Biochemist: A loop tryptophan stands out on this target, a DUF4258 domain-containing protein, and the binder is a nanobody.

The target sequence: MTELRYHMEPVMDLSDSVYYRNYRLTRHSIERYIERIGSDLGNMIADLDSSWLFDARNKRAARKVSASVYKSEQSGGWALTNGNAVFIVMPENKRHVIVTTLLMEGFK

The starting nanobody: QVQLQESGGGSVQAGGSLKLSCAASGRLSSDYRIGWFRQAPGQDREFVATIFSDGRAVYADSVKGRFTISRDNAKNTGYLQMNSLKPEDTAVYYCAAREPPPDPDSPPREYWGQGTQVTVSS

Computed backbone of the complex, before any changes:
Amino acid sequence: MTELRYHMEPVMDLSDSVYYRNYRLTRHSIERYIERIGSDLGNMIADLDSSWLFDARNKRAARKVSASVYKSEQSGGWALTNGNAVFIVMPENKRHVIVTTLLMEGFK
Amino acid sequence: QVQLQESGGGSVQAGGSLKLSCAASGRLSSDYRIGWFRQAPGQDREFVATIFSDGRAVYADSVKGRFTISRDNAKNTGYLQMNSLKPEDTAVYYCAAREPPPDPDSPPREYWGQGTQVTVSS
Repeated sequence: MTELRYHMEPVMDLSDSVYYRNYRLTRHSIERYIERIGSDLGNMIADLDSSWLFDARNKRAARKVSASVYKSEQSGGWALTNGNAVFIVMPENKRHVIVTTLLMEGFK
Repeated sequence: QVQLQESGGGSVQAGGSLKLSCAASGRLSSDYRIGWFRQAPGQDREFVATIFSDGRAVYADSVKGRFTISRDNAKNTGYLQMNSLKPEDTAVYYCAAREPPPDPDSPPREYWGQGTQVTVSS
């Protein structure tokens, strides 16, 4: 039980979710990261390590990104960002689930 | 509740060194990370480095090999040693701390300092 709380290295399960630290990265969130950010899972992990809470006063965020973050916050979630990738986060089963990934400036 | 104060900023010529400190007042959990960010005029705040509670450090590519983040857990203080400074490193440097969420349904708690100016002249 406690061994699944925190992972120093990424671990994938049969549903293609990736567990890292107290996060669960859904297959969908990884696919959106690759598509929208144009990179790979290793860089997604690095971006999460350099990410901090999204600031709603961010003027660079596309309107759709700010709206998505607001919708997450209304449902009990939040968002993390490194200034380029925006990770939408929801709590689930004592983990922080990365449910999707957006590009800060809104391409695609 | 938790307050962070940066110090050690100033002016230096290119090639020089500075060491920034980030002192936390108040009570932090034992499992917190310390981060440094910087913001040049007209630019967005940029990640510089993070050190996790276990001592692992992550750096932005632009500072790897030149900057070293460290921490003194007994003093609740983080440090950023900046060597081989370039004019492009000129910015206000902010420290931040993140502690684990108070419960599993909450985001992590983040605290930010007010910043310290670093100016690197050519």

Structural biologist: That is the target's Trp52, contacted by the nanobody's framework, CDR1 and CDR3. Numbering runs sequentially along each chain, without an antibody scheme. Every structure and binding verdict here is computed, not measured.

Biochemist: All swaps are in the binder. Is serine 106 to lysine, in CDR3, predicted to bind worse than the starting parent?

Structural biologist: No, better, so it carries forward. Either residue hydrogen-bonds through its backbone to target His96. Binder Pro108 gains packing on target Trp78, so the benefit may be indirect.

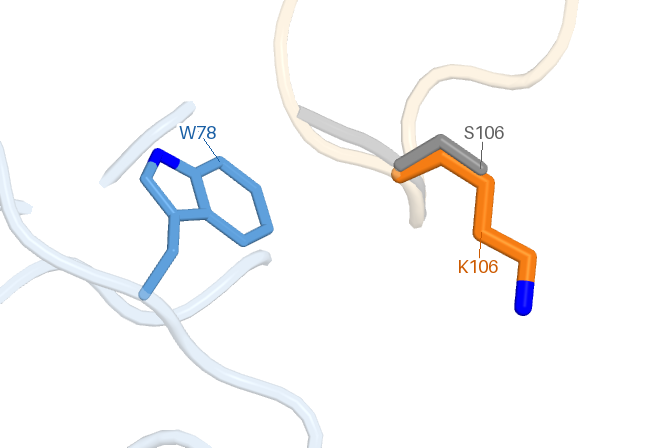
Serine 106 to lysine near target Trp78, with the old side chain gray, the new orange and the target blue. Dashes in these pictures mark polar contacts in a single prediction; some don't hold up in repeat predictions, and the text doesn't count them.

Biochemist: Give me a call on arginine 56 to lysine in CDR2, with proline 107 to methionine in CDR3.

Structural biologist: Keep both; predicted binding improves. Lys56 retains the hydrogen bond to target Tyr20 and salt bridge to Asp49, while Met107 still packs on target Trp78. Binder Asp54 gains a salt bridge to target Arg21, and packing around target Trp52 shifts. Neither swap can be credited alone.

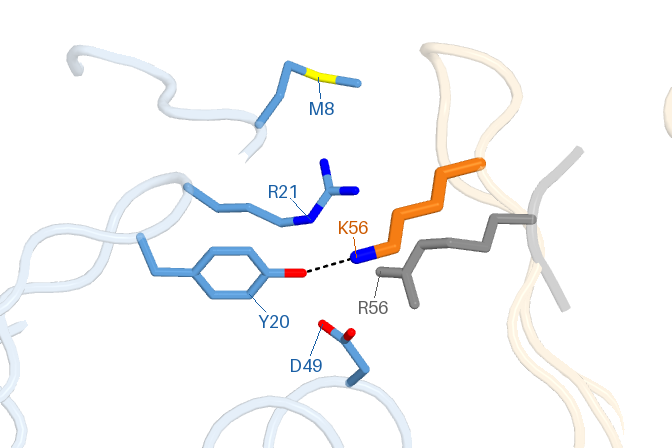
Arginine 56 to lysine, with target Tyr20, Arg21 and Asp49.

Biochemist: Does phenylalanine 52 to arginine, in CDR2, make the binder less effective?

Structural biologist: Yes, far less in the model. The ring packed on target Arg21 and Asp49. Arginine bonds to target Tyr20 and Asp49, but brings positive charge beside Arg21, which loses its salt bridge to binder Asp54. Repulsion and lost packing probably outweigh the new bonds.

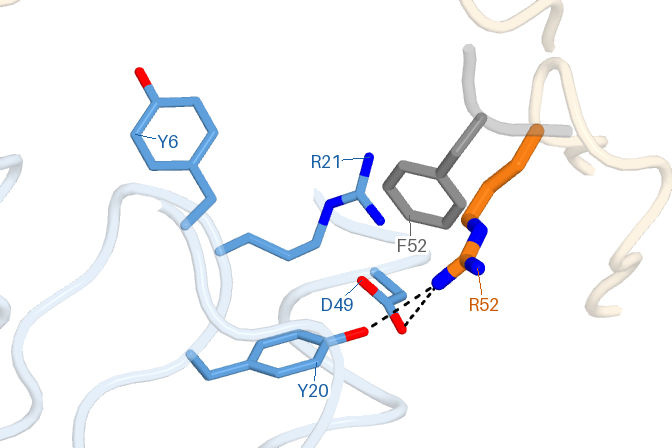
Phenylalanine 52 to arginine, with target Tyr20, Arg21 and Asp49.

Biochemist: Is the CDR3 mutant with arginine 98 to tyrosine and aspartate 105 to proline worse than the parent?

Structural biologist: Yes, predicted to be much worse. Tyr98 trades a hydrogen bond to target Ser51's backbone for packing on Trp52. Pro105 settles against target Pro91 and Lys94, which aspartate only grazed, but binder Pro104 loses its hold on target Lys94 and His96.

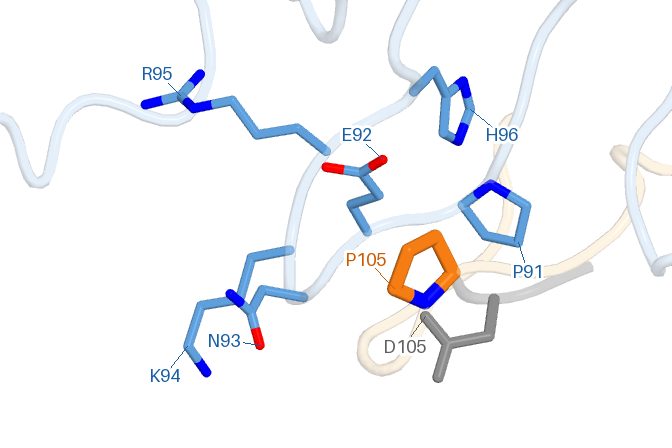
Aspartate 105 to proline, with target Pro91, Lys94 and His96.

Biochemist: Keep, cut or indifferent: aspartate 54 to leucine in CDR2, with arginine 98 to leucine and glutamate 110 to glutamine in CDR3?

Structural biologist: Cut; computed binding falls sharply. Leu54 still touches target Met8 but cannot pair with Arg21. Leu98 packs on target Trp52 and Leu53, giving up the Ser51 bond, while Gln110 preserves glutamate's contacts. The lost polar links may be the cost.

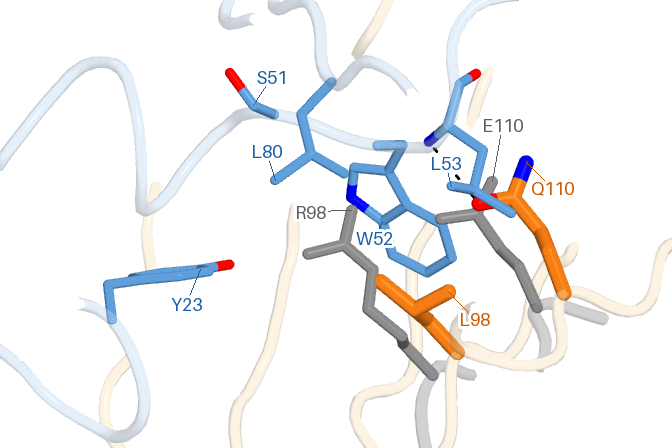
Arginine 98 to leucine and glutamate 110 to glutamine, with target Ser51, Trp52 and Leu53.

Biochemist: Does lysine 56 to valine weaken the binder?

Structural biologist: No, predicted binding is about equal, and the parent stays. Valine gives up the bonds to target Tyr20 and Asp49, but packs on Met8 and removes a positive charge near Arg21. Those effects may cancel.

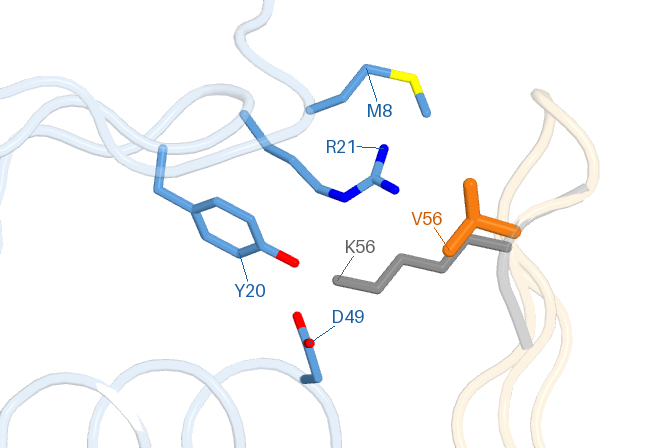
Lysine 56 to valine, with target Met8, Tyr20, Arg21 and Asp49.

Biochemist: Is phenylalanine 52 to tyrosine, with proline 100 to serine and aspartate 103 to asparagine in CDR3, worse than the parent?

Structural biologist: No, it's predicted to be better, and becomes the parent. Tyrosine keeps the ring packing and adds a hydrogen bond to target Asp49. Positions 100 and 103 had no steady contact; now Ser100 hydrogen-bonds to target Tyr6, and Asn103 makes a backbone bond to target His96. Any of them could contribute.

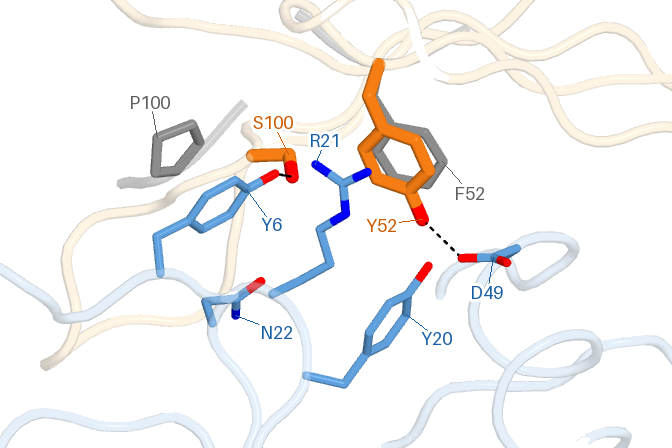
Phenylalanine 52 to tyrosine and proline 100 to serine, with target Tyr6, Arg21 and Asp49.

Biochemist: Your call on tyrosine 52 to lysine?

Structural biologist: Cut; modelled binding is far weaker. Lysine forms a salt bridge with target Asp49, but replaces the ring against Arg21 with a like charge. As with arginine, satisfying the acid apparently doesn't compensate.

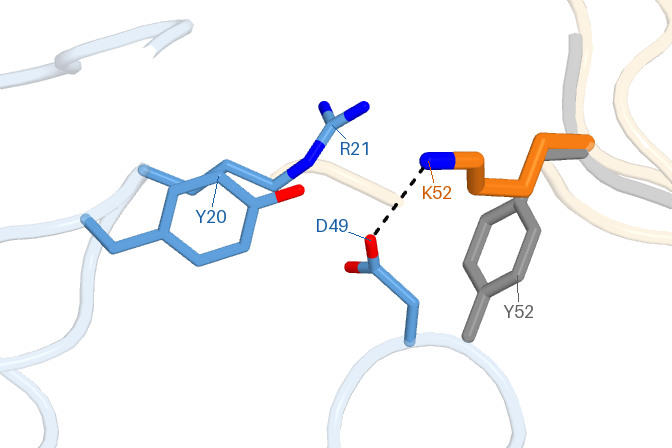
Tyrosine 52 to lysine, with the old binder overlaid on the new pose, beside target Arg21 and Asp49.

Biochemist: Does tyrosine 52 to glycine, with proline 101 to serine and aspartate 105 to alanine in CDR3, make it less effective?

Structural biologist: Yes, much less, by prediction. Glycine has no side chain to reach target Arg21 or Asp49. Ser101 loses proline's packing on target Tyr6, and Ala105 loses the salt bridge this parent makes to target Lys94.

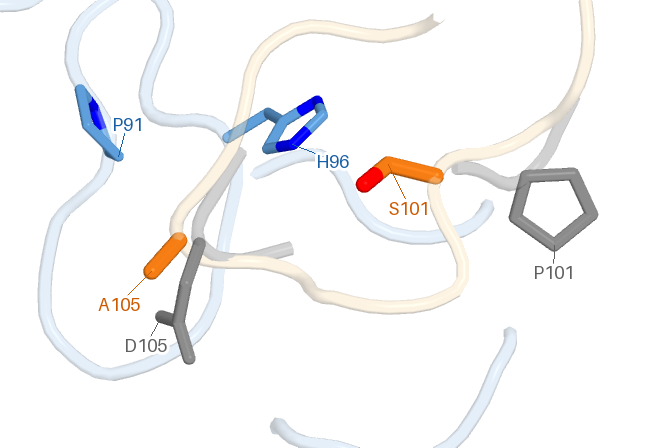
Proline 101 to serine and aspartate 105 to alanine, with the old binder overlaid on the new pose, near target Pro91 and His96.

Biochemist: Is proline 102 to leucine, in CDR3, with glutamate 110 to methionine worse than the parent?

Structural biologist: Yes, far worse in the model, and the pose changes. Pro102's packing on target Asn22 and His96 disappears. Glutamate lay against target Trp52 and Leu53, hydrogen-bonding to the latter's backbone; methionine merely brushes target Glu73.

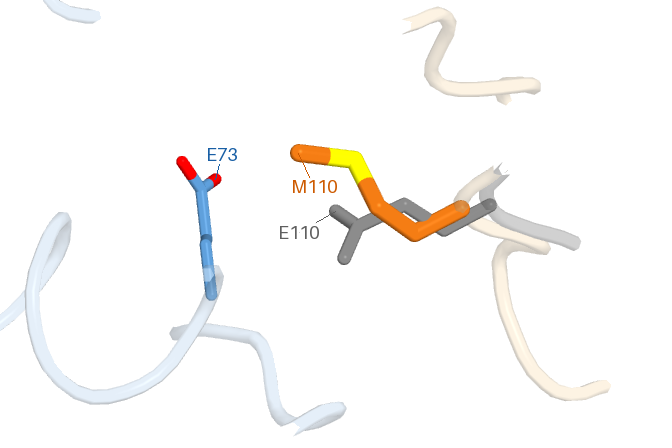
Glutamate 110 to methionine, with the old binder overlaid on the new pose, near target Glu73.

Biochemist: What's the call on tyrosine 52 to phenylalanine with glutamate 110 to aspartate?

Structural biologist: Cut; predicted binding drops steeply. Phenylalanine keeps the packing but loses the hydrogen bond to target Asp49. The shorter aspartate still bonds to target Leu53 but no longer packs on Trp52. Phenylalanine served in earlier parents, so reach at 110 may matter, though this pair can't settle it.

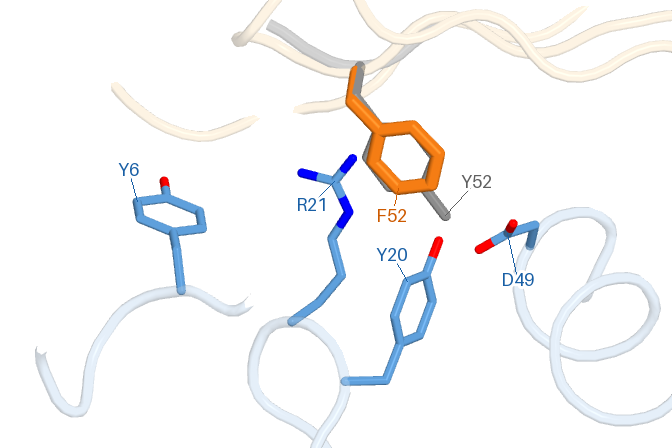
Tyrosine 52 to phenylalanine, with target Arg21 and Asp49.

Biochemist: Do tyrosine 52 to aspartate, proline 102 to arginine and glutamate 110 to glutamine reduce binding?

Structural biologist: Yes, greatly, as modelled. Asp52 pairs with target Arg21 but loses the ring packing and the Asp49 bond. Arg102 finds no steady partner, leaving target Asn22 and His96, while Gln110 keeps glutamate's contacts. Opposite charge seems no substitute for the ring, though the lost proline confounds that.

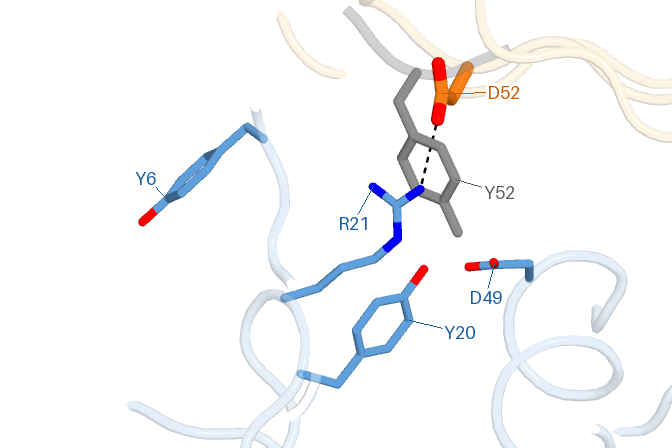
Tyrosine 52 to aspartate, with target Arg21 and Asp49.

Biochemist: Is arginine 98 to serine with proline 108 to histidine, both in CDR3, worse than the parent?

Structural biologist: Yes, predicted to be worse. Histidine extends proline's packing on target Trp78 to Leu53 and Leu80, but serine loses arginine's hydrogen bonds to target Ser51, probably for lack of reach.

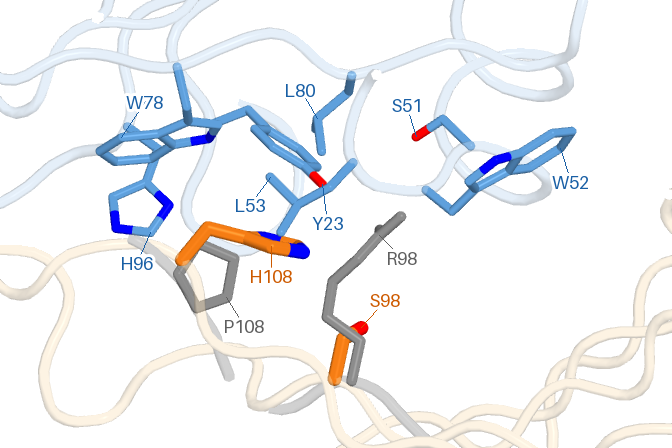
Proline 108 to histidine and arginine 98 to serine, with target Ser51, Leu53, Trp78 and Leu80.

Biochemist: Keep or cut tyrosine 52 to glutamine, asparagine 103 to leucine and glutamate 110 to leucine?

Structural biologist: Cut; predicted binding is far poorer. The parent's residues hydrogen-bonded to target Asp49, His96 and Leu53, respectively. The mutant has no reliable pose, so I can't say what replaces those bonds.

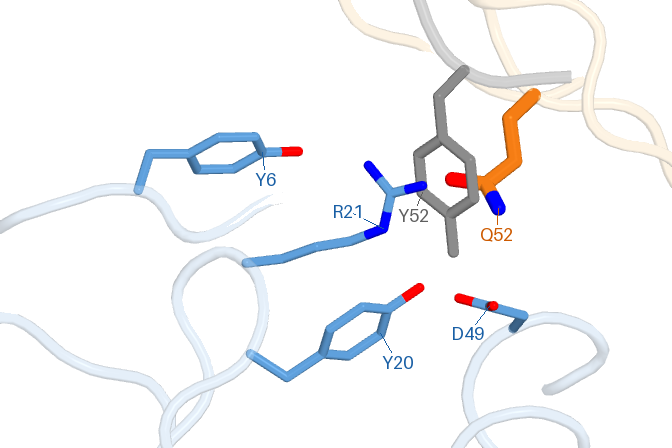
Tyrosine 52 to glutamine, with target Arg21 and Asp49.

Biochemist: Does arginine 33 to glycine in CDR1, with valine 58 to glutamine in CDR2 and arginine 98 to leucine, make it less effective?

Structural biologist: Yes, far less by prediction, and its placement is uncertain. Arg33 hydrogen-bonded to the backbone of target Leu48, Asp49 and Ser51, Val58 packed on Asp49, and Arg98 held Ser51. Neither glycine nor leucine offers arginine's side-chain donors.

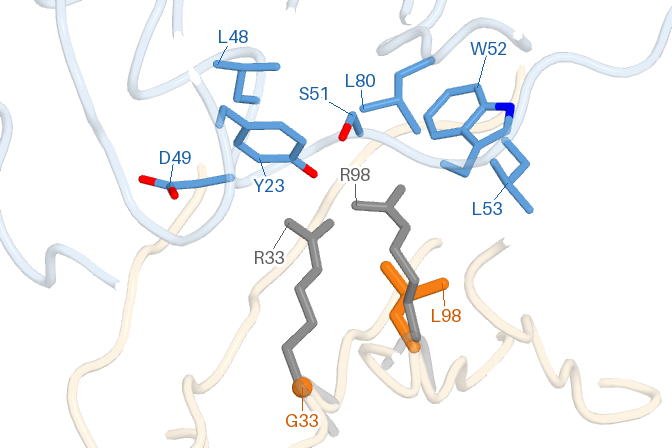
Arginine 98 to leucine and arginine 33 to glycine, overlaid on the parent's pose, with target Leu48, Asp49 and Ser51.

Biochemist: Is tyrosine 52 to arginine with aspartate 105 to phenylalanine worse than the parent?

Structural biologist: Yes, computed to be much worse, with no trustworthy pose. It removes both the ring against target Arg21 and the acid paired with target Lys94. Arginine at 52 already fared badly alone.

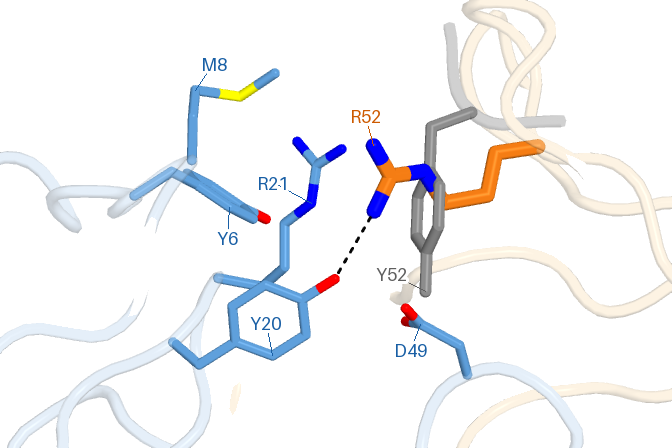
Tyrosine 52 to arginine, with target Arg21 and Asp49.

Biochemist: Give me a call on arginine 33 to tyrosine, valine 58 to isoleucine and serine 100 to arginine.

Structural biologist: Cut; expected binding worsens greatly. Tyr33 only grazes target Ser51, forfeiting arginine's bonds to the target backbone, a likely cost. Ile58 packs on target Asp49 as valine did, and Arg100 exchanges the hydrogen bond to target Tyr6 for packing on Tyr6 and Asn22.

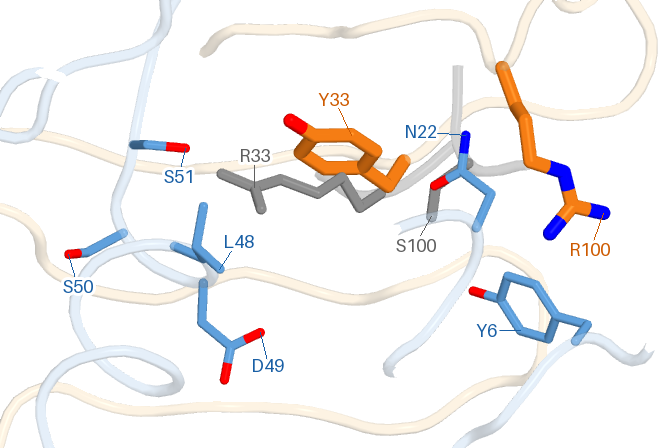
Arginine 33 to tyrosine and serine 100 to arginine, with target Tyr6, Asn22, Asp49 and Ser51.

Biochemist: Do arginine 33 to leucine, lysine 56 to arginine and arginine 98 to glutamate weaken it?

Structural biologist: Yes, severely in the prediction, and no dependable pose emerges. Lys56 bonded to target Tyr20, and arginine there was workable at the start, so I suspect the loss of both arginines holding the target's backbone around Ser51.

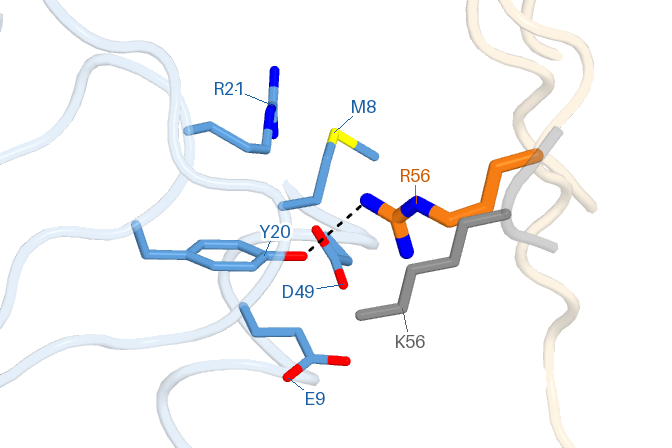
Lysine 56 to arginine, with target Tyr20, Arg21 and Asp49.

Biochemist: Which design comes out best?

Structural biologist: The parent carrying Tyr52, Lys56, Ser100, Asn103, Lys106 and Met107. It has a confident modelled interface and is predicted to bind far better than the start.

Its sequence: QVQLQESGGGSVQAGGSLKLSCAASGRLSSDYRIGWFRQAPGQDREFVATIYSDGKAVYADSVKGRFTISRDNAKNTGYLQMNSLKPEDTAVYYCAARESPPNPDKMPREYWGQGTQVTVSS

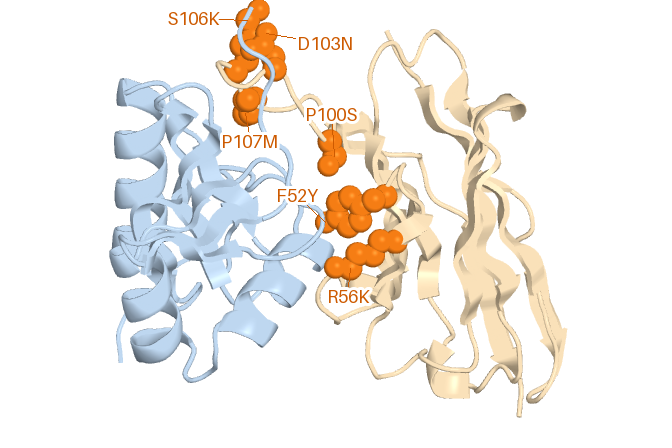
The final complex, with the target pale blue, the binder pale orange and side chains changed from the start as orange spheres.

Biochemist: What does this target want from a binder?

Structural biologist: The predictions favor an aromatic ring at binder position 52 against target Arg21 and Asp49, with tyrosine adding a hydrogen bond. They favor arginines at binder 33 and 98, donating to the target backbone around Ser51, and a long polar side chain like Glu110 against target Trp52 and Leu53, although those positions only changed alongside others.

Binder Phe37, Arg45 and Trp112 cover target Trp52. Binder Asp54 and Asp105 meet target Arg21 and Lys94, while proline-rich CDR3 packs along target Tyr6, His96 and Trp78 and bonds to His96 through its backbone. Binder position 56 looks tolerant.

The models argue against positive charge at binder 52, stripping the prolines at 101 and 102, and trading hydrogen bonds to the target backbone for hydrophobic bulk.